A leucine two residues from the end of the chain is the landmark of this site, lying in a loop next to an aspartate, a valine and the terminal cysteine. The target is a carrier domain-containing protein from Paenibacillus, possibly just one domain of it, and the binder is a nanobody.

Target sequence: MDDREQEIRKLLAQLPGGSPHLKNAGMDADLRGYGMDSLLFIHFAVVLEEHFSIEVSPEFLDIDKLYSLQKWREYIDSQDLVC

Starting nanobody: QVKLEESGGGLVQAGRSLRLSCAASEHMENINAFGWFRQAPGKERESVAVIRQKGGRTSYADSVKGRFTISRDNAKKTLYLQMNSLKPEDTAVYYCAARPRYGYHEQSWGQGTQVTVSS

The two are predicted to dock like this:
């Protein structure tokens, strides 16, 4: 388990308004089936943007694209500069 | 794709300063991260400094901390690297790089500017 995965899971677990079911979802779980509605999705996106110092493009701020923690992890990784 | 153009490289004596510039073709709001990388002869390219759009957070390679400062000017669409207390081991081609906020787009690179530090 790497540090980024752990950070993302911690931020989901701390999300206000999320149910315990949602807060315990695994990395591959489809969060839409765990109670992630559009309001919680936007709140989570804001939390992730602040923590990782990114701004999600409008076309990717879309729960049908970022429906799991793994999808979020892949998006966040794609925003890093690499050698 | 974001177009990047470095300038400001040259020959400089150890202990002196140099400021690199990187002109970008895109508004800074559309770029999640800018960075400076360098490649010395016979070495792999390494990260030097990164500045992120959100929060303006910066990070530096240990070898340059306290001597180099990354900054940006949004109005001029320009990224800077202020290099103070230069050492011969800072000799390298310096590259500007940018990661746009649009999905999984490829990282953009400048063509590089040579910095040579003489003793």
């Amino acid at each position: 388990m790497d540090d980024r995965e752990q950070e993302i899971r911690k931020l989901l677990a701390q999300l206000p308004g999320g149910s315990p079911h949602l807060k315990n979802a695994g990395m591959d779980a489809d969060l839409r089936g765990y109670g992630m509605d559009s309001l919680l999705f936007i709140h989570f996106a804001v939390v992730l943007e602040e923590h990782f110092s990114i701004e999600v493009s409008p076309e990717f701020l879309d729960i049908d694209k970022l429906y799991s923690l793994q999808k979020w992890r892949e998006y966040i990784d794609s925003q890093d500069l690499v050698c | 794709q974001v177009k990047l153009e470095e300038s400001g490289g040259g020959l400089v004596q150890a202990g002196r300063s140099l400021r690199l510039s990187c002109a970008a073709s895109e508004h800074m709001e559309n770029i999640n991260a800018f960075g400076w990388f360098r490649q010395a002869p016979g070495k792999e390219r390494e990260s030097v400094a990164v500045i992120r759009q959100k929060g303006g957070r910066t990070s530096y390679a240990d070898s340059v901390k306290g001597r180099f400062t990354i900054s940006r000017d949004n109005a001029k669409k320009t990224l800077y690297l202020q290099m103070n207390s230069l050492k011969p081991e800072d000799t390298a081609v310096y590259y500007c790089a940018a990661r746009p906020r649009y999905g999984y787009h490829e990282q953009s690179w400048g063509q590089g500017t040579q910095v040579t530090v003489s003793s």

Every structure and binding effect described here is computed, not measured. Numbering runs sequentially along each chain and follows no antibody scheme.

At the start, the binder's Ala33, Phe37, Val50, Arg99 and Gln107 surround that leucine, Leu81. Below, edited residues always belong to the binder, and the residues they contact belong to the target. Each design is made from the template, the best design so far, and replaces it only if predicted to bind better.

## Design 1

Ala33→Arg lengthens a CDR1 residue resting on target Leu81, and Gly103→Tyr replaces a CDR3 residue whose backbone hydrogen-bonds to Gln79. Does predicted binding match, exceed or fall short of the starting design's?

It exceeds it, and both edits enter the template. Arg33 keeps the Leu81 contact and adds hydrogen bonds to the target backbone at Phe52 and Ser53. Tyr103 only grazes Ser57, and binder Arg52 loses its salt bridge to Asp80. The new backbone bonds are the likelier benefit, though neither edit is tested alone.

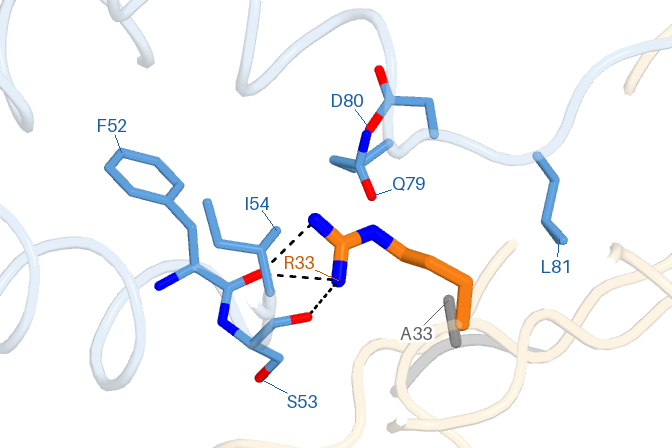
Ala33→Arg, with the old side chain gray, the new one orange, and target residues including Phe52, Ser53 and Leu81 blue. These views use one predicted model apiece and draw its polar contacts as dashes; the text goes by what most predictions agree on, which may be fewer bonds.

## Design 2

Arg33→Ile replaces that backbone-bonding arginine, and Lys54→Arg changes a CDR2 residue lying against target Glu50 and Ser53. True or false: this design is predicted to outperform the template.

False, it is predicted to underperform. Ile33 still touches Leu81, but its side chain cannot donate hydrogen bonds. That loss probably outweighs the new salt bridges from Arg54 to target Glu49 and from Arg52 to target Asp80.

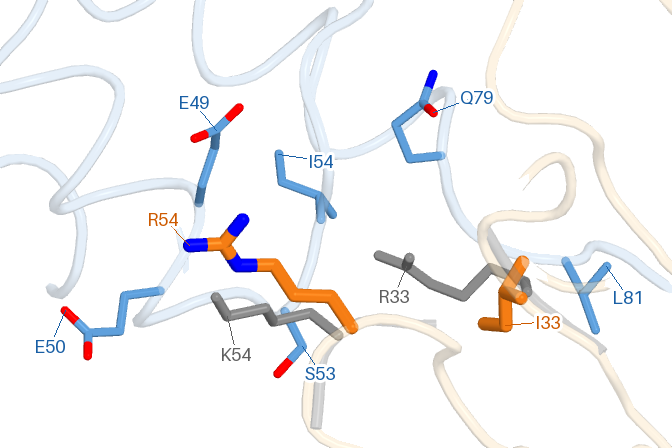
Lys54→Arg and Arg33→Ile beside target Glu49, Glu50, Ser53 and Leu81.

## Design 3

Asn32→Ser and Arg33→Leu alter CDR1, where Asn32 brushes target Ser53 to Glu55 and Arg33 bonds to the backbone. Arg52→Trp changes a CDR2 residue without a steady partner, and Tyr103→Leu one that grazes Ser57. Should we expect binding to be kept, gained or lost?

A large loss is expected. No reliable complex emerges, so there are no new contacts to read. Removing Arg33's bonds may contribute, but any of the edits could share the blame.

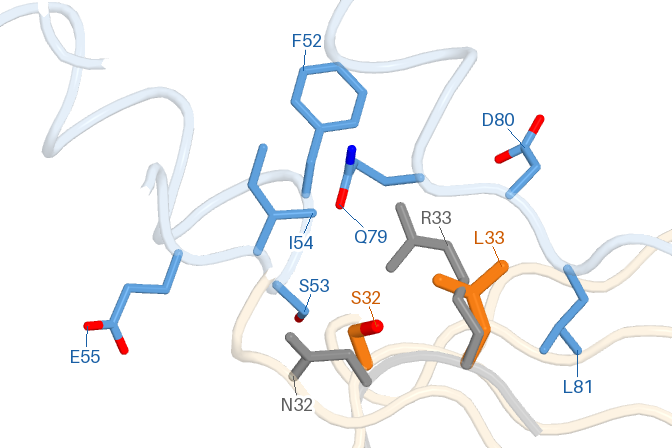
Arg33→Leu and Asn32→Ser near target Phe52, Ser53, Glu55 and Leu81.

## Design 4

In CDR2, Lys54→Arg changes the neighbour of target Glu50 and Ser53, and Gly56→Asp a residue with no steady contact. In CDR3, Arg99→Lys changes the partner of Gln79 and the Asp80 backbone, and Tyr103→Ser the residue grazing Ser57. Does modelled binding match, exceed or fall short of the template's?

It exceeds it, and all four edits carry forward. Arg54 forms a salt bridge with Glu50 and spreads over nearby target residues, while Lys99 bonds to the Ser78 backbone. Ser103 restores the backbone bond to Gln79, and binder Tyr104 settles against Tyr75 and Ser78. Asp56 finds no partner. A smaller residue at 103 may help CDR3 seat itself, but the credit cannot be divided.

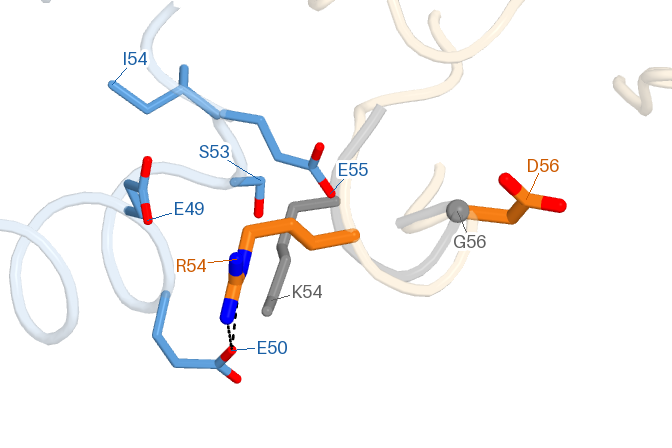
Lys54→Arg and Gly56→Asp with target Glu49, Glu50, Ser53 and Glu55.

## Design 5

Arg33→Pro and Lys99→Arg change two residues bonded to the target backbone. In CDR2, Gln53→Phe replaces a contact with target Ile54 and Glu55, and Arg57→Pro a hydrogen bond to target Ser53. True or false: this design should bind better than the template.

False, it is predicted to bind far worse, and it has no dependable pose. Proline lacks hydrogen-bond donors and restricts the backbone, so the two prolines may both remove bonds and distort their loops.

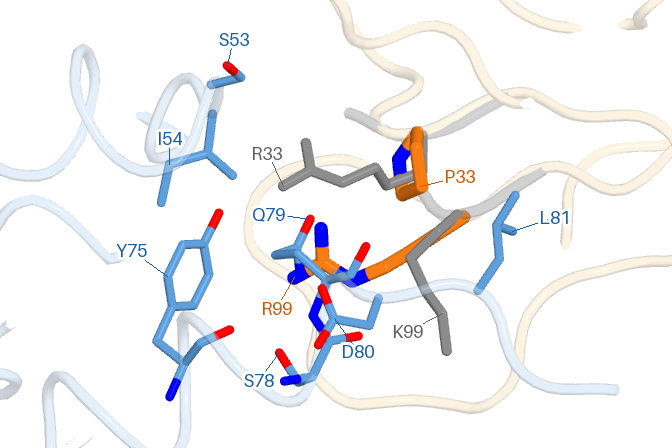
Arg33→Pro and Lys99→Arg near target Ser53, Ser78, Gln79 and Leu81.

## Design 6

Arg33→Tyr and Lys99→Arg again change the partners of the target backbone at Phe52, Ser53 and Ser78. Tyr104→Arg replaces a CDR3 ring lying on Phe60, Tyr75 and Ser78. Is the design likely to keep, gain or lose binding?

It is predicted to lose a great deal, and its placement on the target is uncertain. One possible cause is that a rigid tyrosine cannot reproduce the bonds made by Arg33's flexible, branched tip.

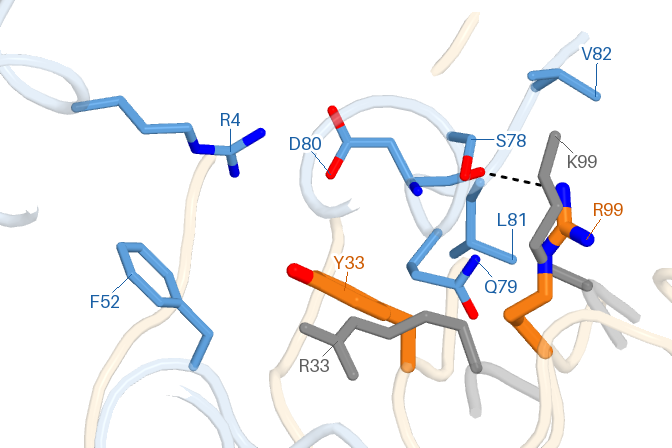
Arg33→Tyr and Lys99→Arg beside target Phe52, Ser78, Asp80 and Leu81.

## Design 7

Phe34→Met changes a CDR1 residue that brushes target Leu81. Gln53→Ile replaces the contact with Ile54 and Glu55, and Tyr104→Arg the ring on Phe60, Tyr75 and Ser78. Determine whether computed binding matches, exceeds or falls short of the template's.

It exceeds it, making this the template. Arg104 covers the same target residues, plausibly because arginine's flat, charged tip suits aromatic rings. Met34 still only brushes Leu81, and Ile53 has no steady contact. Elsewhere, binder Arg54 gains hydrogen bonds to target Ser53 and Ile54, and Lys99 reaches Asp80, so the benefit may be partly indirect. Evidently Tyr104→Arg need not have caused the loss in design 6.

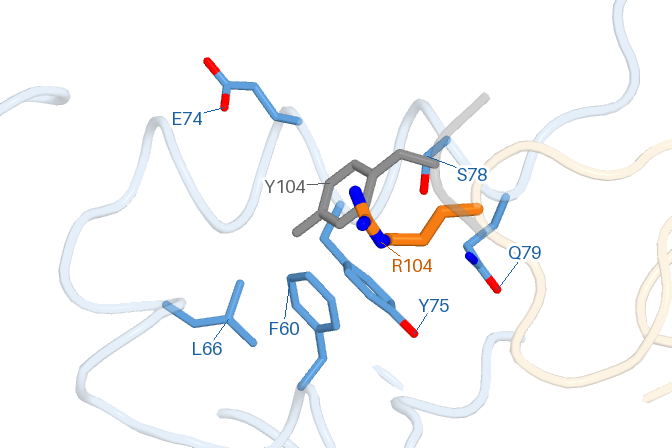
Tyr104→Arg among target Phe60, Tyr75 and Ser78.

## Design 8

Arg33→Pro, Arg57→Pro and Lys99→Arg each replace a residue bonded to the target backbone: the first at Phe52 and Ser53, the second now at His51, the third at Ser78. True or false: the prediction favors this design over the template.

False, it comes out far worse. Pro33 touches Leu81, Pro57 touches Ser53 and Arg99 touches Gln79, but none keeps its hydrogen bonds. Contact alone seems a poor substitute for them.

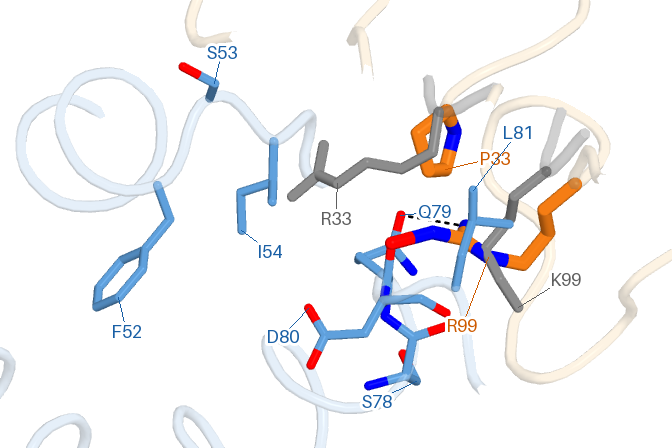
Lys99→Arg and Arg33→Pro with target Phe52, Ser53, Gln79 and Leu81.

## Design 9

Arg33→Ser and Lys99→Arg change the backbone-bonding residues beside target Leu81. Arg54→Phe replaces Glu50's salt-bridge partner, and Arg104→Pro the residue on Phe60 and Tyr75. Is binding expected to hold, rise or fall?

It is expected to fall sharply. Ser33 and Arg99 both bond to backbone near the target's tail, and Pro104 keeps its predecessor's neighbours. However, Phe54 lies on Ile54 and Glu55 with no salt bridge, Arg33's bonds are gone, and binder Tyr102 loses most of its packing. These losses probably outweigh the new bonds.

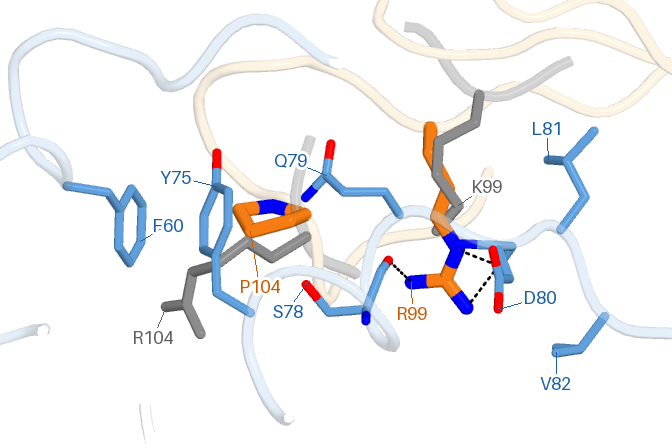
Lys99→Arg and Arg104→Pro near target Phe60, Tyr75, Ser78 and Asp80.

## Design 10

In CDR3, Ala97→Leu enlarges a residue that just reaches target Leu81, and Tyr102→Glu replaces a ring lying along Glu55, Val56, Ser57 and Pro58. Does predicted binding match, exceed or fall short of the template's?

It falls far short. Leu97 does settle against Leu81, but Glu102 gives up the ring's broad contact and puts a negative charge near Glu55. Lost packing and repulsion are the likely causes.

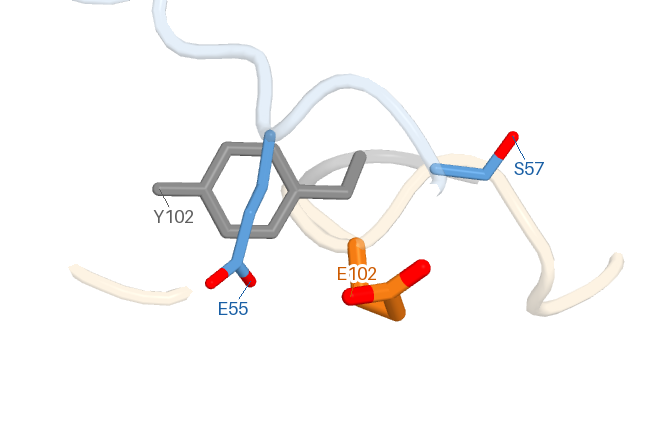
Tyr102→Glu beside target Glu55 and Ser57.

## Design 11

Arg33→Gln shortens the partner of target Phe52 and Ser53. Ser103→Pro changes the residue whose backbone bonds to Gln79, and Arg104→Gln the one on Phe60 and Tyr75. True or false: this design would outperform the template.

False, it is predicted to do far worse. Gln33 bonds to the Leu81 backbone instead. Pro103 loses the Gln79 bond and takes over Phe60 and Tyr75, leaving Gln104 to graze Glu59. Binder Arg54 also loses its salt bridge, which suggests that the disturbance spreads between loops.

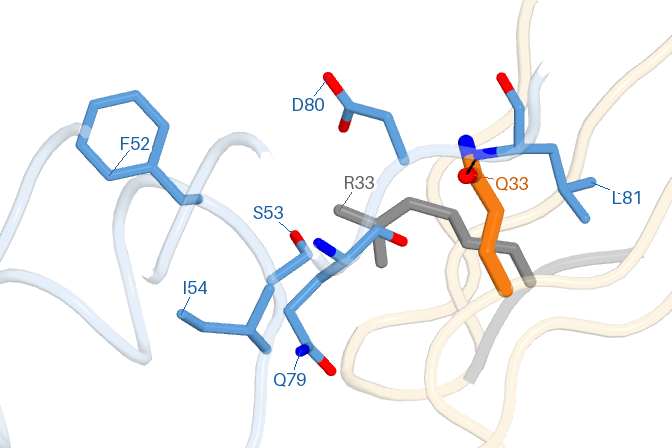
Arg33→Gln with target Phe52, Ser53, Asp80 and Leu81.

## Design 12

Gly35→Ser in CDR1 and Ala98→Arg in CDR3 enlarge residues that skim target Leu81. Tyr102→Gly removes the ring along Glu55 to Pro58, and Ser103→Asn changes a partner of Gln79. Should we expect binding to be kept, gained or lost?

A large loss is expected, with no trustworthy pose to explain it. Crowding near Leu81 and the missing ring are both plausible causes.

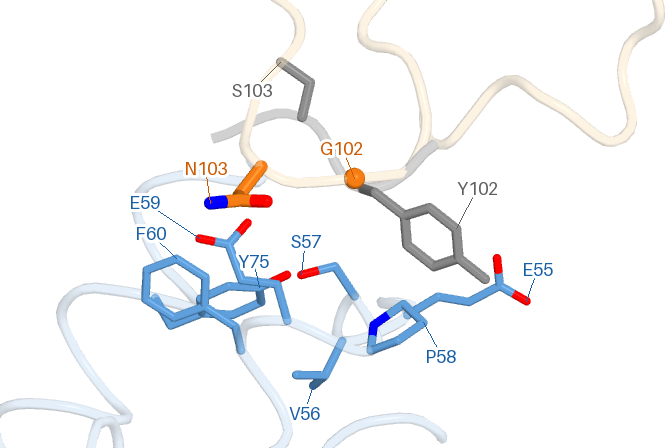
Tyr102→Gly and Ser103→Asn along target Glu55 to Phe60.

## Design 13

In CDR3, Pro100→Leu changes a residue with no steady contact, and Arg104→Pro the one covering target Phe60, Tyr75 and Ser78. Determine whether modelled binding matches, exceeds or falls short of the template's.

It falls short. Leu100 finds no partner, Pro104 touches only Ser78, and binder Arg54 loses its bridge to Glu50. Since Pro104 reaches both target rings in design 9, the trouble may be a change in loop shape from moving the proline.

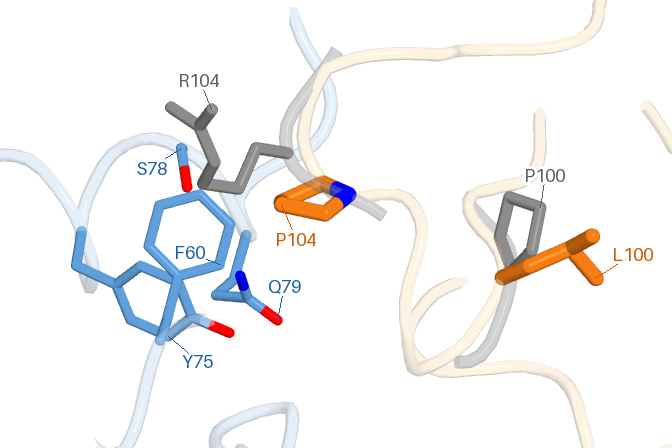
Arg104→Pro and Pro100→Leu with target Phe60, Tyr75 and Ser78.

## Design 14

Asn32→Phe replaces a hydrogen bond to target Gln79, and Arg33→Leu the bonds to Phe52 and Ser53. Arg52→Tyr changes a residue that touches Ser53 and sits near the like-charged target Arg4. True or false: predicted binding improves on the template's.

False, it is predicted to be far weaker, and no clear binding mode appears. Any relief of repulsion is presumably outweighed by swapping two polar CDR1 side chains for hydrophobic ones.

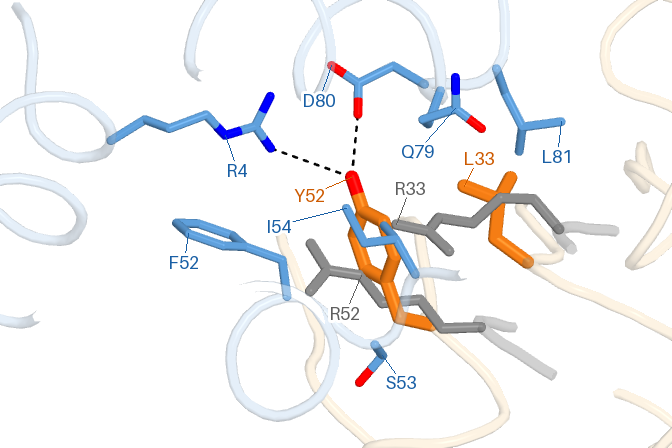
Arg33→Leu and Arg52→Tyr near target Arg4, Phe52, Ser53 and Leu81.

## Design 15

Arg33→Ile and Lys99→Phe replace partners of the target backbone, Arg54→Leu the salt bridge to Glu50, and Arg104→Phe the contact with Phe60 and Tyr75. Is the design likely to keep, gain or lose binding?

It is predicted to lose heavily and cannot be placed reliably. Four positive side chains become hydrophobic, which probably suits this acidic, polar site poorly.

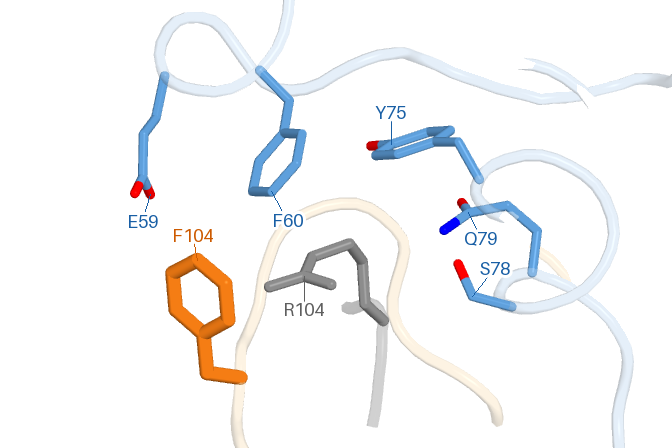
Arg104→Phe beside target Phe60, Tyr75 and Ser78.

## Design 16

Lys99→Tyr replaces the residue running along target Ser78 to Leu81, and Ser103→Tyr the one whose backbone bonds to Gln79. Does computed binding match, exceed or fall short of the template's?

It falls far short, and the nanobody shifts on the target. Tyr99 now meets Ile42, His43 and Val46, Tyr103 has no steady contact, and binder Asn32 and Arg33 lose their hydrogen bonds. Because design 1 accommodates Tyr103, the ring at 99 is the likelier cause, though the pair may act together.

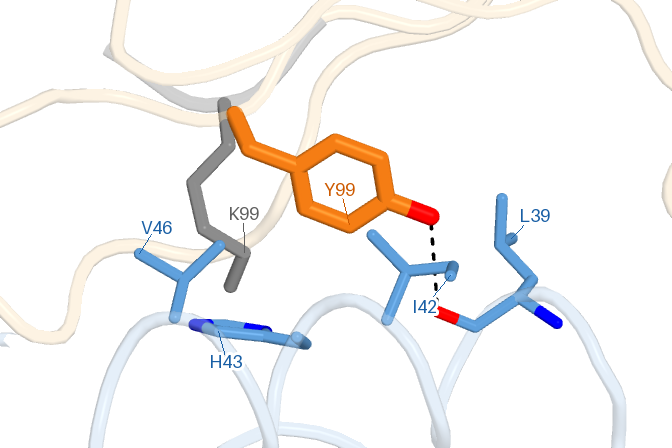
Lys99→Tyr with target Leu39, Ile42, His43 and Val46.

## Design 17

Glu29→Asp shortens a CDR1 residue with no steady contact, while Arg33→Ile and Lys99→Arg change the partners of target Phe52, Ser53 and Ser78. True or false: this design should outperform the template.

False, its predicted binding is far weaker. Arg99 bonds to the backbone of Ser78 and Asp80, but Ile33 merely rests on Asp80 and Leu81, and binder Tyr102 slips off Glu55 and Val56. As in design 2, the returning salt bridge from Arg52 to target Asp80 apparently cannot make up for Arg33.

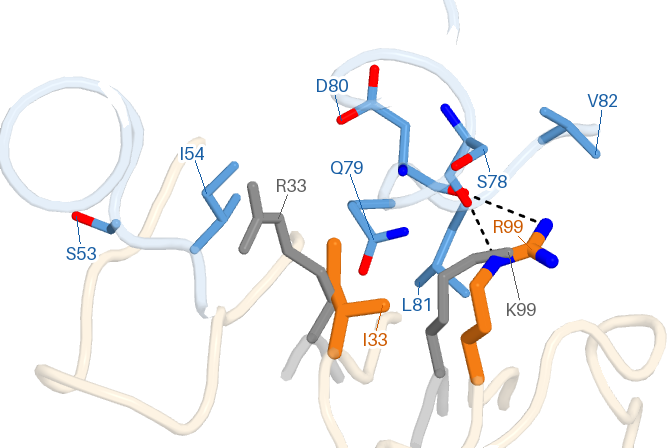
Lys99→Arg and Arg33→Ile near target Ser53, Ser78, Asp80 and Leu81.

## Design 18

Arg54→Thr shortens the partner of target Glu50, Lys99→Ser shortens the residue along Ser78 to Leu81, and Tyr102→Gln replaces the ring on Glu55 to Pro58. Is binding expected to hold, rise or fall?

It is expected to fall steeply. Thr54 keeps only Ser53, while Ser99 and Gln102 scarcely reach Leu81 and Glu55 respectively. Binder Asn32 and Ser103 also lose their bonds to Gln79. The smaller side chains seem unable to span the site.

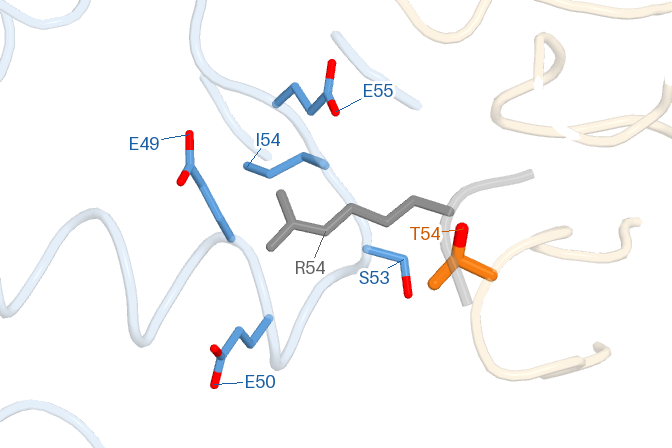
Arg54→Thr beside target Glu49, Glu50 and Ser53.

## The resulting nanobody

Design 7 is the best overall and is predicted to bind far better than the start, with a confidently modelled interface. It carries Ala33→Arg, Phe34→Met, Gln53→Ile, Lys54→Arg, Gly56→Asp, Arg99→Lys, Gly103→Ser and Tyr104→Arg.

Final sequence: QVKLEESGGGLVQAGRSLRLSCAASEHMENINRMGWFRQAPGKERESVAVIRIRGDRTSYADSVKGRFTISRDNAKKTLYLQMNSLKPEDTAVYYCAAKPRYSRHEQSWGQGTQVTVSS

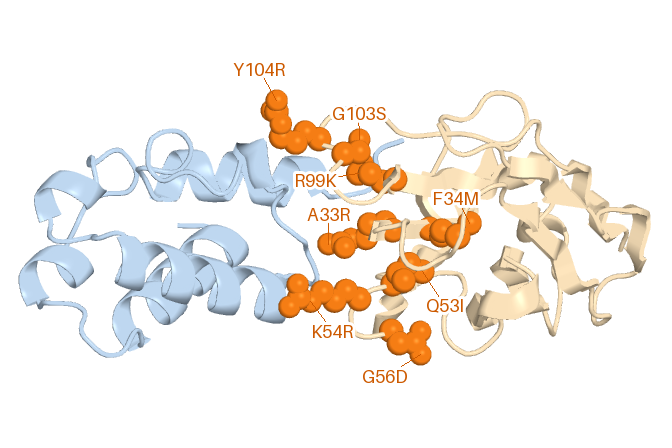
The final complex, with the target pale blue, the binder pale orange, and side chains that differ from the start as orange spheres.

## What this target wants

The predictions favor a binder that cradles the target's tail, Leu81 to Cys83, while long, positive side chains reach the backbone and acidic residues nearby. Binder Phe37, Val50, Gln107 and Trp109 supply the cradle, although no edit tests them. Since edits always come in groups, each preference is an inference.

The clearest preference is for arginine at binder position 33, which touches Leu81 and bonds to the backbone of Phe52 and Ser53. Every design that replaces it is predicted to be worse. The models also favor Arg54 by target Glu49 and Glu50, Lys99 along Ser78 to Leu81, and the ring of Tyr102 across Glu55 to Pro58. A small serine suits position 103, and either arginine or tyrosine at 104 can cover target Phe60 and Tyr75. Binder Asn32, Arg57 and Arg101 add polar links to target Gln79, His51 and Glu55 respectively.

The predictions disfavor trading these hydrogen-bond donors for hydrophobic or short side chains, putting new prolines in the contact loops, placing a ring at 99, or bringing an acid close to target Glu55. They also disfavor gaining a salt bridge to target Asp80 at the cost of Arg33's hold on the backbone.